# Mutating a minibinder against an ArnR1-like winged helix-turn-helix protein

The target was an ArnR1-like winged helix-turn-helix domain-containing protein from Bacillaceae.

Target sequence: MSTLVEKKVNNVLNIVNSEGNIKRSHLTSVVKERKDMYFTSIFSLDDLVELVVIKGLLEKNNDILSITEKGKKFVERA

Starting binder sequence: SSPEGKRLIKEMAKAIENGDSKKFEELAEKYLEVAESEEAKESKKEKEKKKEALEFIEKHVKKLEKMKKEGASEEEIAEVIQEIKEMLFFLLN

The predicted pose of the binder on its target:
Amino acid sequence: MSTLVEKKVNNVLNIVNSEGNIKRSHLTSVVKERKDMYFTSIFSLDDLVELVVIKGLLEKNNDILSITEKGKKFVERA
Amino acid sequence: SSPEGKRLIKEMAKAIENGDSKKFEELAEKYLEVAESEEAKESKKEKEKKKEALEFIEKHVKKLEKMKKEGASEEEIAEVIQEIKEMLFFLLN
């Protein structure tokens, strides 16, 4: 069962995983090009990043995002 | 997890549906107490992650509560409720 939140999570994880390490600003640029990702006034891209960091699927060091081993396993389960 | 923990998650989802941040906070505290009583088998880091997750959700419930007071449309409110419920289940499963 894949919720809308889970679809957004999978999308952001696949972007970061394909890039290895990615600047937060670069993630914004990549997401802007996608028509299948939209955000509400209360659930922004920043909120999505925070959610996946809390879940332990990404790590954030300053403005650099990287995928964790847990994050890699999460996207492989699809 | 435990039956009481699962019941509290359902009650938290109801508080989200009502946009009731005070009720959500009360239920979240009870949920952390249930997790704490089981903590002898779980790491302290797992409890801190649950606390961080619930604080993230509470922040969003407060925004929903404000949206309702400011007269956001029923359609917009329903969409936001669904997103917050999905965040809750995602973070706590």
């Amino acid at each position: 069962m894949s919720t809308l939140v889970e679809k957004k999570v999978n999308n952001v994880l696949n972007i970061v995983n394909s890039e290895g390490n990615i600047k937060r600003s670069h993630l914004t640029s990549v997401v802007k090009e996608r028509k299948d990702m939209y955000f509400t006034s209360i659930f922004s891209l920043d909120d999505l990043v925070e959610l996946v960091v809390i879940k332990g699927l990404l790590e954030k060091n300053n403005d650099i995002l990287s995928i964790t081993e847990k994050g890699k396993k999460f996207v492989e389960r699809a | 997890s435990s039956p009481e923990g699962k019941r509290l998650i359902k009650e938290m989802a109801k508080a989200i549906e009502n946009g009731d941040s005070k009720k959500f906070e009360e239920l979240a505290e009870k949920y952390l107490e249930v997790a704490e009583s089981e903590e002898a088998k779980e790491s302290k880091k797992e409890k801190e992650k649950k606390k961080e997750a619930l604080e993230f959700i509470e922040k969003h419930v407060k925004k929903l509560e404000k949206m309702k007071k400011e007269g956001a449309s029923e359609e917009e409110i329903a969409e936001v409720i669904q997103e917050i419920k999905e965040m809750l289940f995602f973070l706590l499963n």

All structures and outcomes below were computed, with the binding interface as the basis for judgment, and none was measured.

## Round 1: isoleucine 84 to valine, glutamate 86 to phenylalanine, phenylalanine 90 to valine

The predicted verdict on these binder mutations was greatly reduced binding. The binder's Phe90 had nestled among target Glu6, Val9, Leu51, Lys55 and Phe74, whereas valine reached only Lys55. Phe86 gave up hydrogen bonds to the target backbone, and Val84 lost target Ile42. Removing the Phe90 ring from its largely hydrophobic pocket seemed costly, though that change was not isolated.

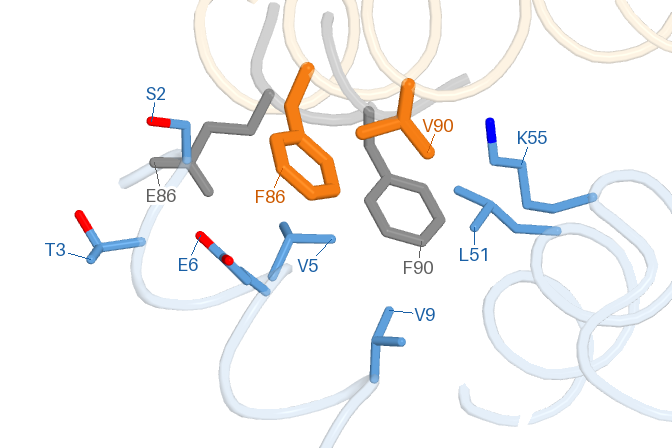
Phenylalanine 90 to valine and glutamate 86 to phenylalanine near target Val5, Leu51 and Lys55, with old side chains gray, new ones orange and target residues blue. Only one of the repeated predictions is pictured each time, with dashes for its possible hydrogen bonds; the text counts only contacts that most of the models share.

## Round 2: methionine 87 to glutamine

Versus the starting design, this mutant was predicted to bind better and became the running best. Glutamine, on the binder's fourth helix, lay against target Phe43 and Leu51 just as methionine had. The benefit may have been indirect, since new contacts appeared elsewhere, including a salt bridge from binder Lys59 to target Asp47.

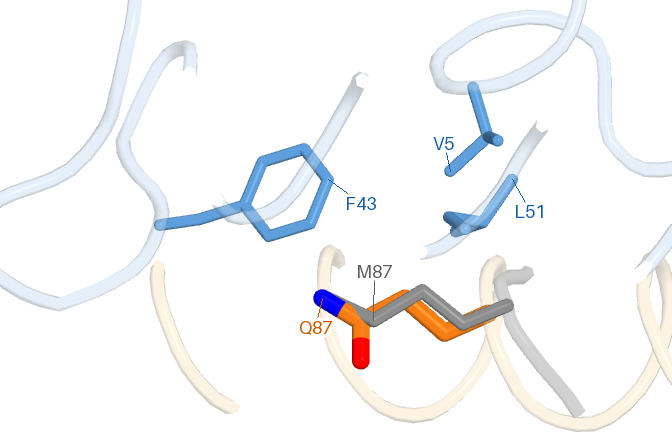
Methionine 87 to glutamine beside target Val5, Phe43 and Leu51.

## Round 3: leucine 64 to lysine, leucine 91 to alanine, asparagine 93 to leucine

This variant was expected to bind far less avidly than the running best. The binder's Leu91 had covered target Leu51 and Ile54, but alanine only grazed Leu51 and Lys55. Binder positions 64 and 93 had been peripheral, making the lost hydrophobic cover a plausible cause.

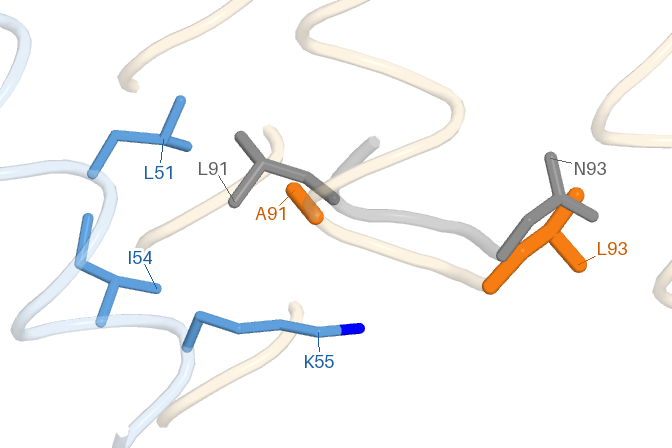
Leucine 91 to alanine and asparagine 93 to leucine near target Leu51, Ile54 and Lys55.

## Round 4: glutamate 4 to lysine, lysine 49 to methionine, histidine 60 to phenylalanine

These mutations strengthened predicted binding and were carried forward. On the binder's third helix, Met49 settled against target Ile54, which lysine had only brushed. Phe60 retained histidine's contacts with target Ile42, Phe43 and Asp47, minus the hydrogen bond to Asp47. Binder position 4 made no lasting contact. Greasier side chains probably suited these partly hydrophobic surfaces, but their contributions could not be separated.

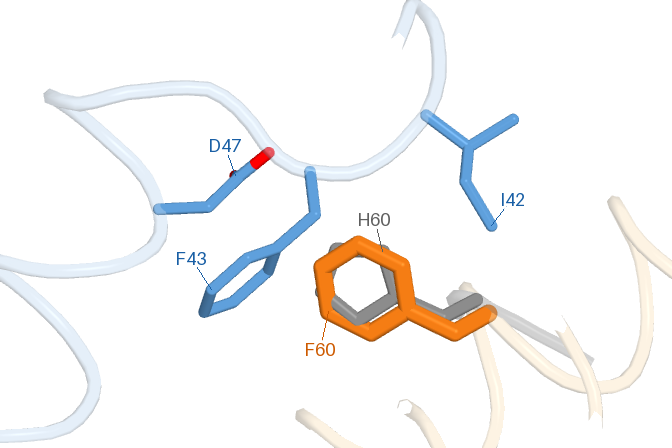
Histidine 60 to phenylalanine beside target Ile42, Phe43 and Asp47.

## Round 5: glutamate 11 to lysine, phenylalanine 56 to tyrosine, isoleucine 57 to valine

Carrying these mutations, the binder was predicted to attach about as firmly, so the running best stood. Its Tyr56 preserved the ring's contacts with target Asp47, Glu50, Leu51 and Ile54 and added a hydrogen bond to the Asp47 backbone. Binder positions 11 and 57 lay off the interface. Contacts lost by binder Gln87 and Leu91 may have offset the new bond.

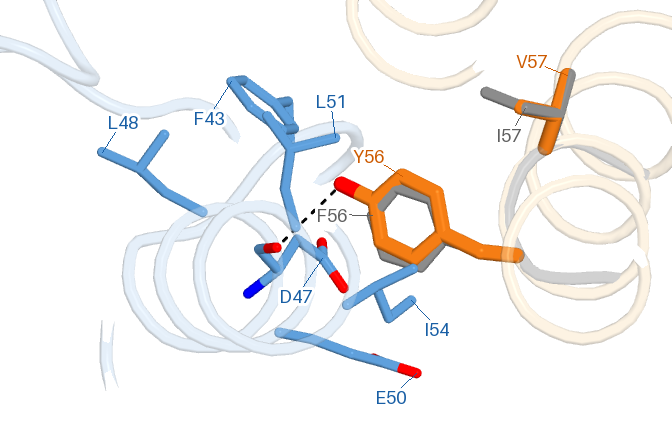
Phenylalanine 56 to tyrosine and isoleucine 57 to valine near target Asp47, Glu50, Leu51 and Ile54.

## Round 6: phenylalanine 56 to tyrosine, glutamate 58 to leucine, glutamate 83 to threonine

With this combination, the complex was predicted to form more readily, and it became the running best. The binder's Tyr56 again bonded to the backbone of target Asp47. Thr83 stayed against target Phe43 but surrendered glutamate's salt bridge to target Lys8, while Leu58 had no stable partner. Since tyrosine had brought no net gain in round 5, its companions may have mattered.

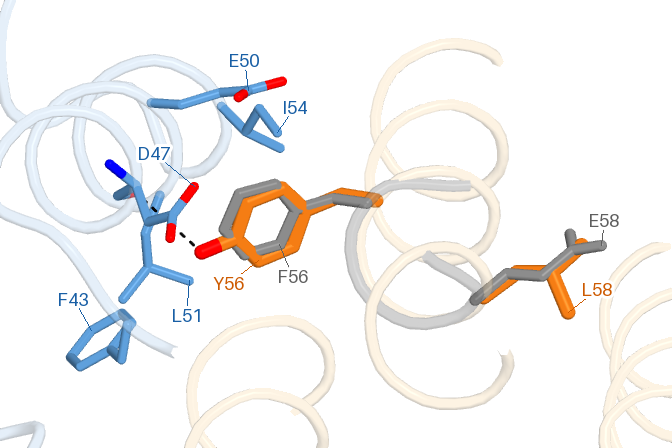
Phenylalanine 56 to tyrosine and glutamate 58 to leucine near target Asp47, Glu50, Leu51 and Ile54.

## Round 7: phenylalanine 60 to leucine, valine 80 to alanine, glutamate 86 to lysine

The computed verdict here was reduced binding. The binder's Leu60 only skimmed target Asp47, where phenylalanine had rested, while Ala80 still reached target Ile42. Lys86 touched target Met1 and Val5 but lacked glutamate's hydrogen bonds to the backbone of Leu4 and Val5. Either the smaller residue at 60 or the charge reversal could have been responsible.

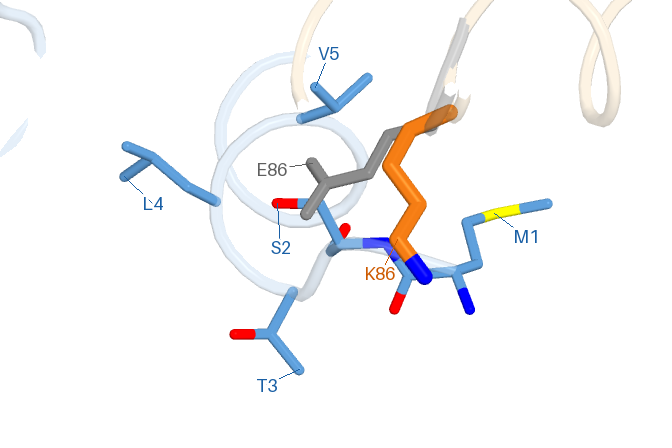
Glutamate 86 to lysine beside target Met1, Leu4 and Val5.

## Round 8: valine 80 to alanine, threonine 83 to glutamate, phenylalanine 89 to leucine

Versus the running best, this mutant was modelled as binding worse. Yet binder Glu83 regained its salt bridge to target Lys8 and hydrogen-bonded to target Thr40. Ala80 kept target Ile42, and binder position 89 remained outside the interface. The contacts did not explain the decline, though an exposed salt bridge often barely repays the cost of displacing water.

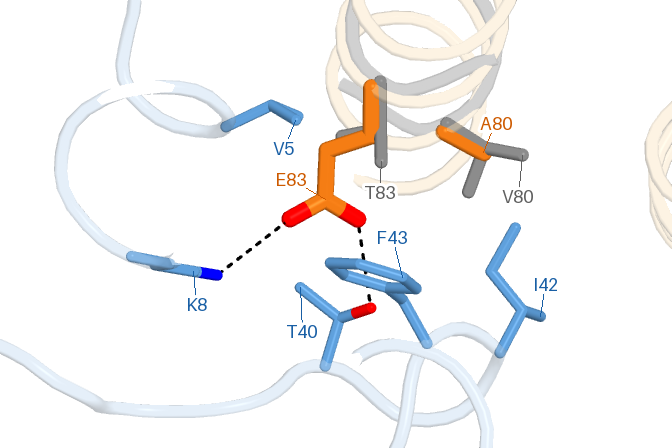
Threonine 83 to glutamate and valine 80 to alanine near target Lys8, Thr40, Ile42 and Phe43.

## Round 9: glutamate 52 to lysine

This variant was expected to bind about as well as the running best and was not kept. The binder's Glu52 had leaned on target Ile54, and lysine made only glancing contact. Apparently neither that contact nor the charge mattered much.

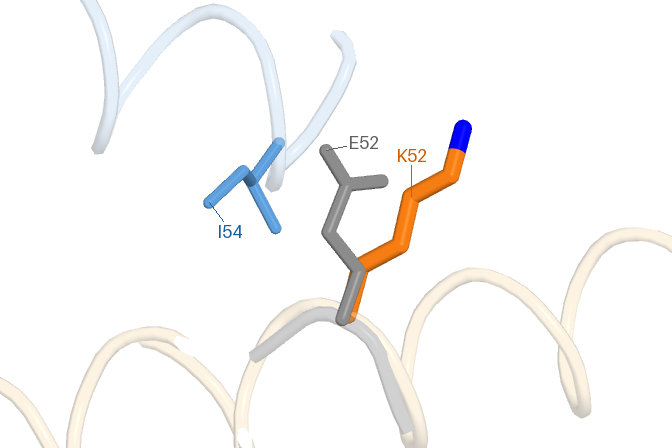
Glutamate 52 to lysine beside target Ile54.

## Round 10: phenylalanine 60 to valine

This mutation weakened predicted binding. Valine touched target Ile42 instead of Asp47, and the binder's Tyr56 lost its hydrogen bond to the Asp47 backbone. The larger ring may have both filled space and steadied its neighbour, consistent with the decline that accompanied leucine in round 7.

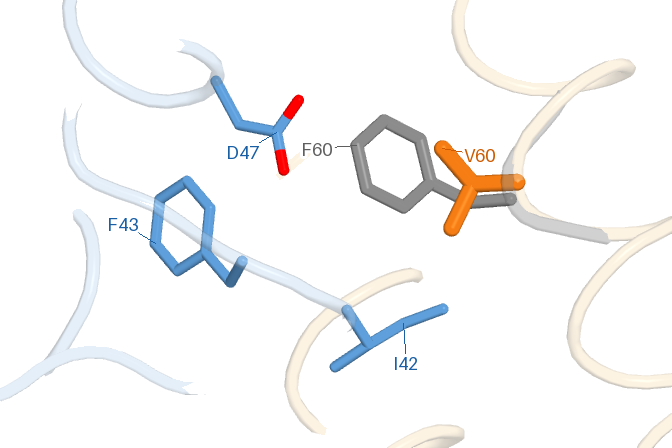
Phenylalanine 60 to valine near target Ile42, Phe43 and Asp47.

## Round 11: alanine 53 to valine, tyrosine 56 to histidine, glutamine 87 to leucine

Carrying these mutations, the binder was predicted to attach much less firmly. Its His56 hydrogen-bonded to target Glu50 but lost Ile54 and the Asp47 backbone. Leu87 no longer reached target Leu51, and Val53 made only marginal contacts. Binder Lys59 also lost its salt bridge to Glu50, and Phe90 and Leu91 each shed a hydrophobic contact, suggesting a broadly loosened fit.

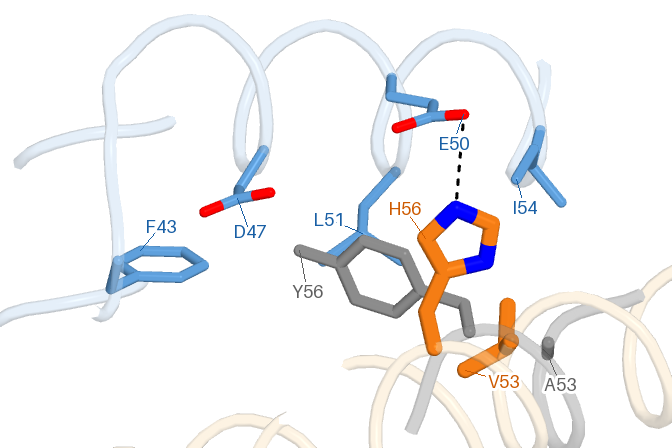
Tyrosine 56 to histidine and alanine 53 to valine near target Asp47, Glu50, Leu51 and Ile54.

## Round 12: glutamate 33 to aspartate, methionine 49 to lysine, tyrosine 56 to leucine

After these mutations, the complex was expected to form far less readily. The binder's Leu56 held target Leu51 and Ile54 but lost Glu50 and the hydrogen bond to Asp47. Lys49 merely grazed target Ile54, where methionine had sat snugly, and binder position 33 stayed clear of the target. Two weakened contacts along one helix probably added up.

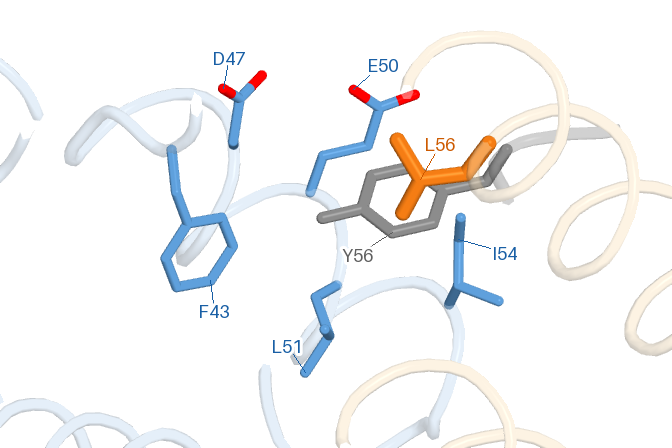
Tyrosine 56 to leucine near target Asp47, Glu50, Leu51 and Ile54.

## Round 13: tyrosine 56 to leucine

The predicted verdict on this mutation alone was reduced binding. Lacking tyrosine's reach and hydroxyl, leucine again lost target Asp47 and Glu50. The decline was smaller than in round 12, hinting that binder Met49 contributed too, although the mutation at 33 was never tested separately.

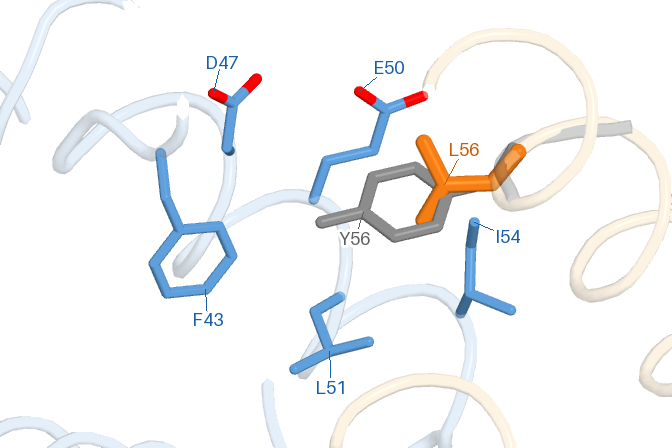
Tyrosine 56 to leucine, as a single mutation, beside target Asp47, Glu50, Leu51 and Ile54.

## Round 14: glutamate 86 to valine, glutamine 87 to histidine, phenylalanine 90 to leucine

Versus the running best, this mutant was predicted to bind far worse. It could not be placed reliably on the target, so its contacts were unknown. The three original binder residues had together spanned target Thr3 to Val5, Phe43 and the pocket around Leu51, so replacing them all may have removed too much anchorage.

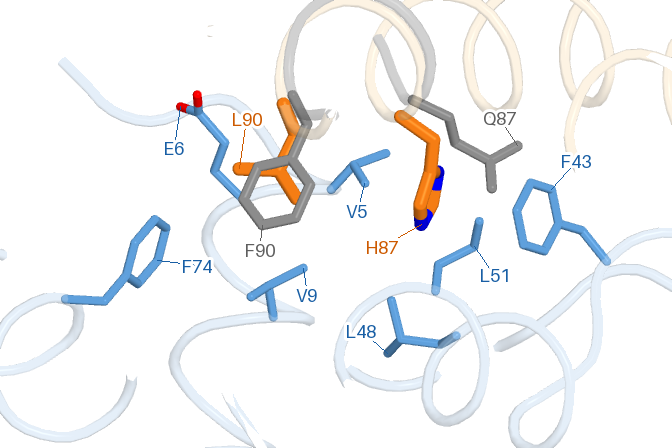
Phenylalanine 90 to leucine and glutamine 87 to histidine, shown with target Val9, Phe43, Leu51 and Phe74.

## Round 15: glutamate 79 to lysine

This variant was expected to bind about as avidly as the running best, which was retained. Neither side chain engaged the target consistently. Binder Gln87 lost its contacts without apparent penalty, so they were probably not essential.

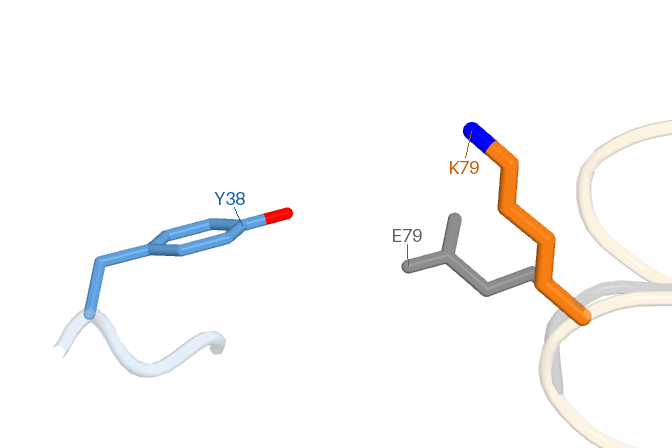
Glutamate 79 to lysine, shown with target Tyr38.

## Round 16: glutamate 86 to phenylalanine

This mutation left predicted binding essentially unchanged and was not adopted. The ring lay against target Val5 and Glu6, perhaps compensating for glutamate's lost hydrogen bonds to the target backbone. Although the background differed, this pointed toward binder position 90 or 84 as the source of the large loss in round 1.

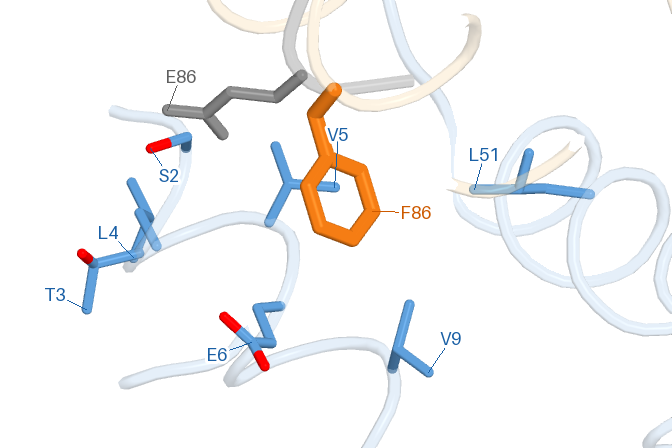
Glutamate 86 to phenylalanine beside target Thr3, Leu4, Val5 and Glu6.

## Round 17: glutamate 48 to lysine, isoleucine 57 to valine, valine 80 to alanine

Carrying these mutations, the binder was predicted to attach with similar firmness, and the running best stood. Binder positions 48 and 57 had no regular target partners, and Ala80 kept only a faint contact with target Ile42. That tolerance suggested alanine was not the main problem in rounds 7 and 8.

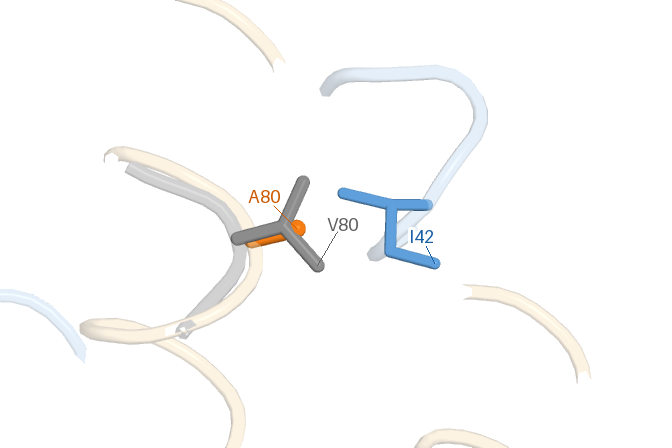
Valine 80 to alanine beside target Ile42.

## What the predictions favored

The overall best was the round 6 design, which also carried the mutations from rounds 2 and 4. It had a confidently modelled interface and was predicted to bind far better than the starting design.

Final binder sequence: SSPKGKRLIKEMAKAIENGDSKKFEELAEKYLEVAESEEAKESKKEKEMKKEALEYILKFVKKLEKMKKEGASEEEIAEVIQTIKEQLFFLLN

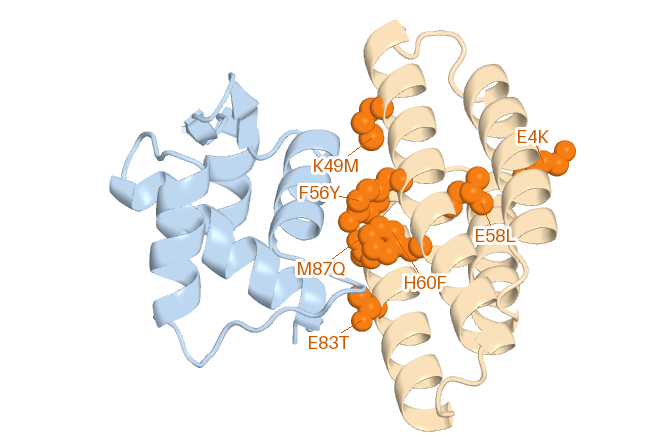
The final complex, with the target pale blue, the binder pale orange and side chains that differ from the start as orange spheres.

The predictions favored a binder whose third and fourth helices covered the target's hydrophobic surface around Leu51 and Ile54. Single mutations supported tyrosine over leucine at binder position 56, where it reached the target's Asp47 backbone, phenylalanine over valine at 60, and glutamine over methionine at 87. Combined mutations suggested keeping a large aromatic at 90 for the pocket of target Val9, Leu51, Lys55 and Phe74, with leucine at 91 and methionine at 49 against target Ile54.

The edges were more forgiving. Binder position 86 accepted glutamate or phenylalanine, 52 and 79 tolerated charge reversal, and threonine sufficed at 83 without a salt bridge. The changes to avoid were smaller side chains at 56, 60, 90 and 91, since every variant carrying one was predicted to bind worse.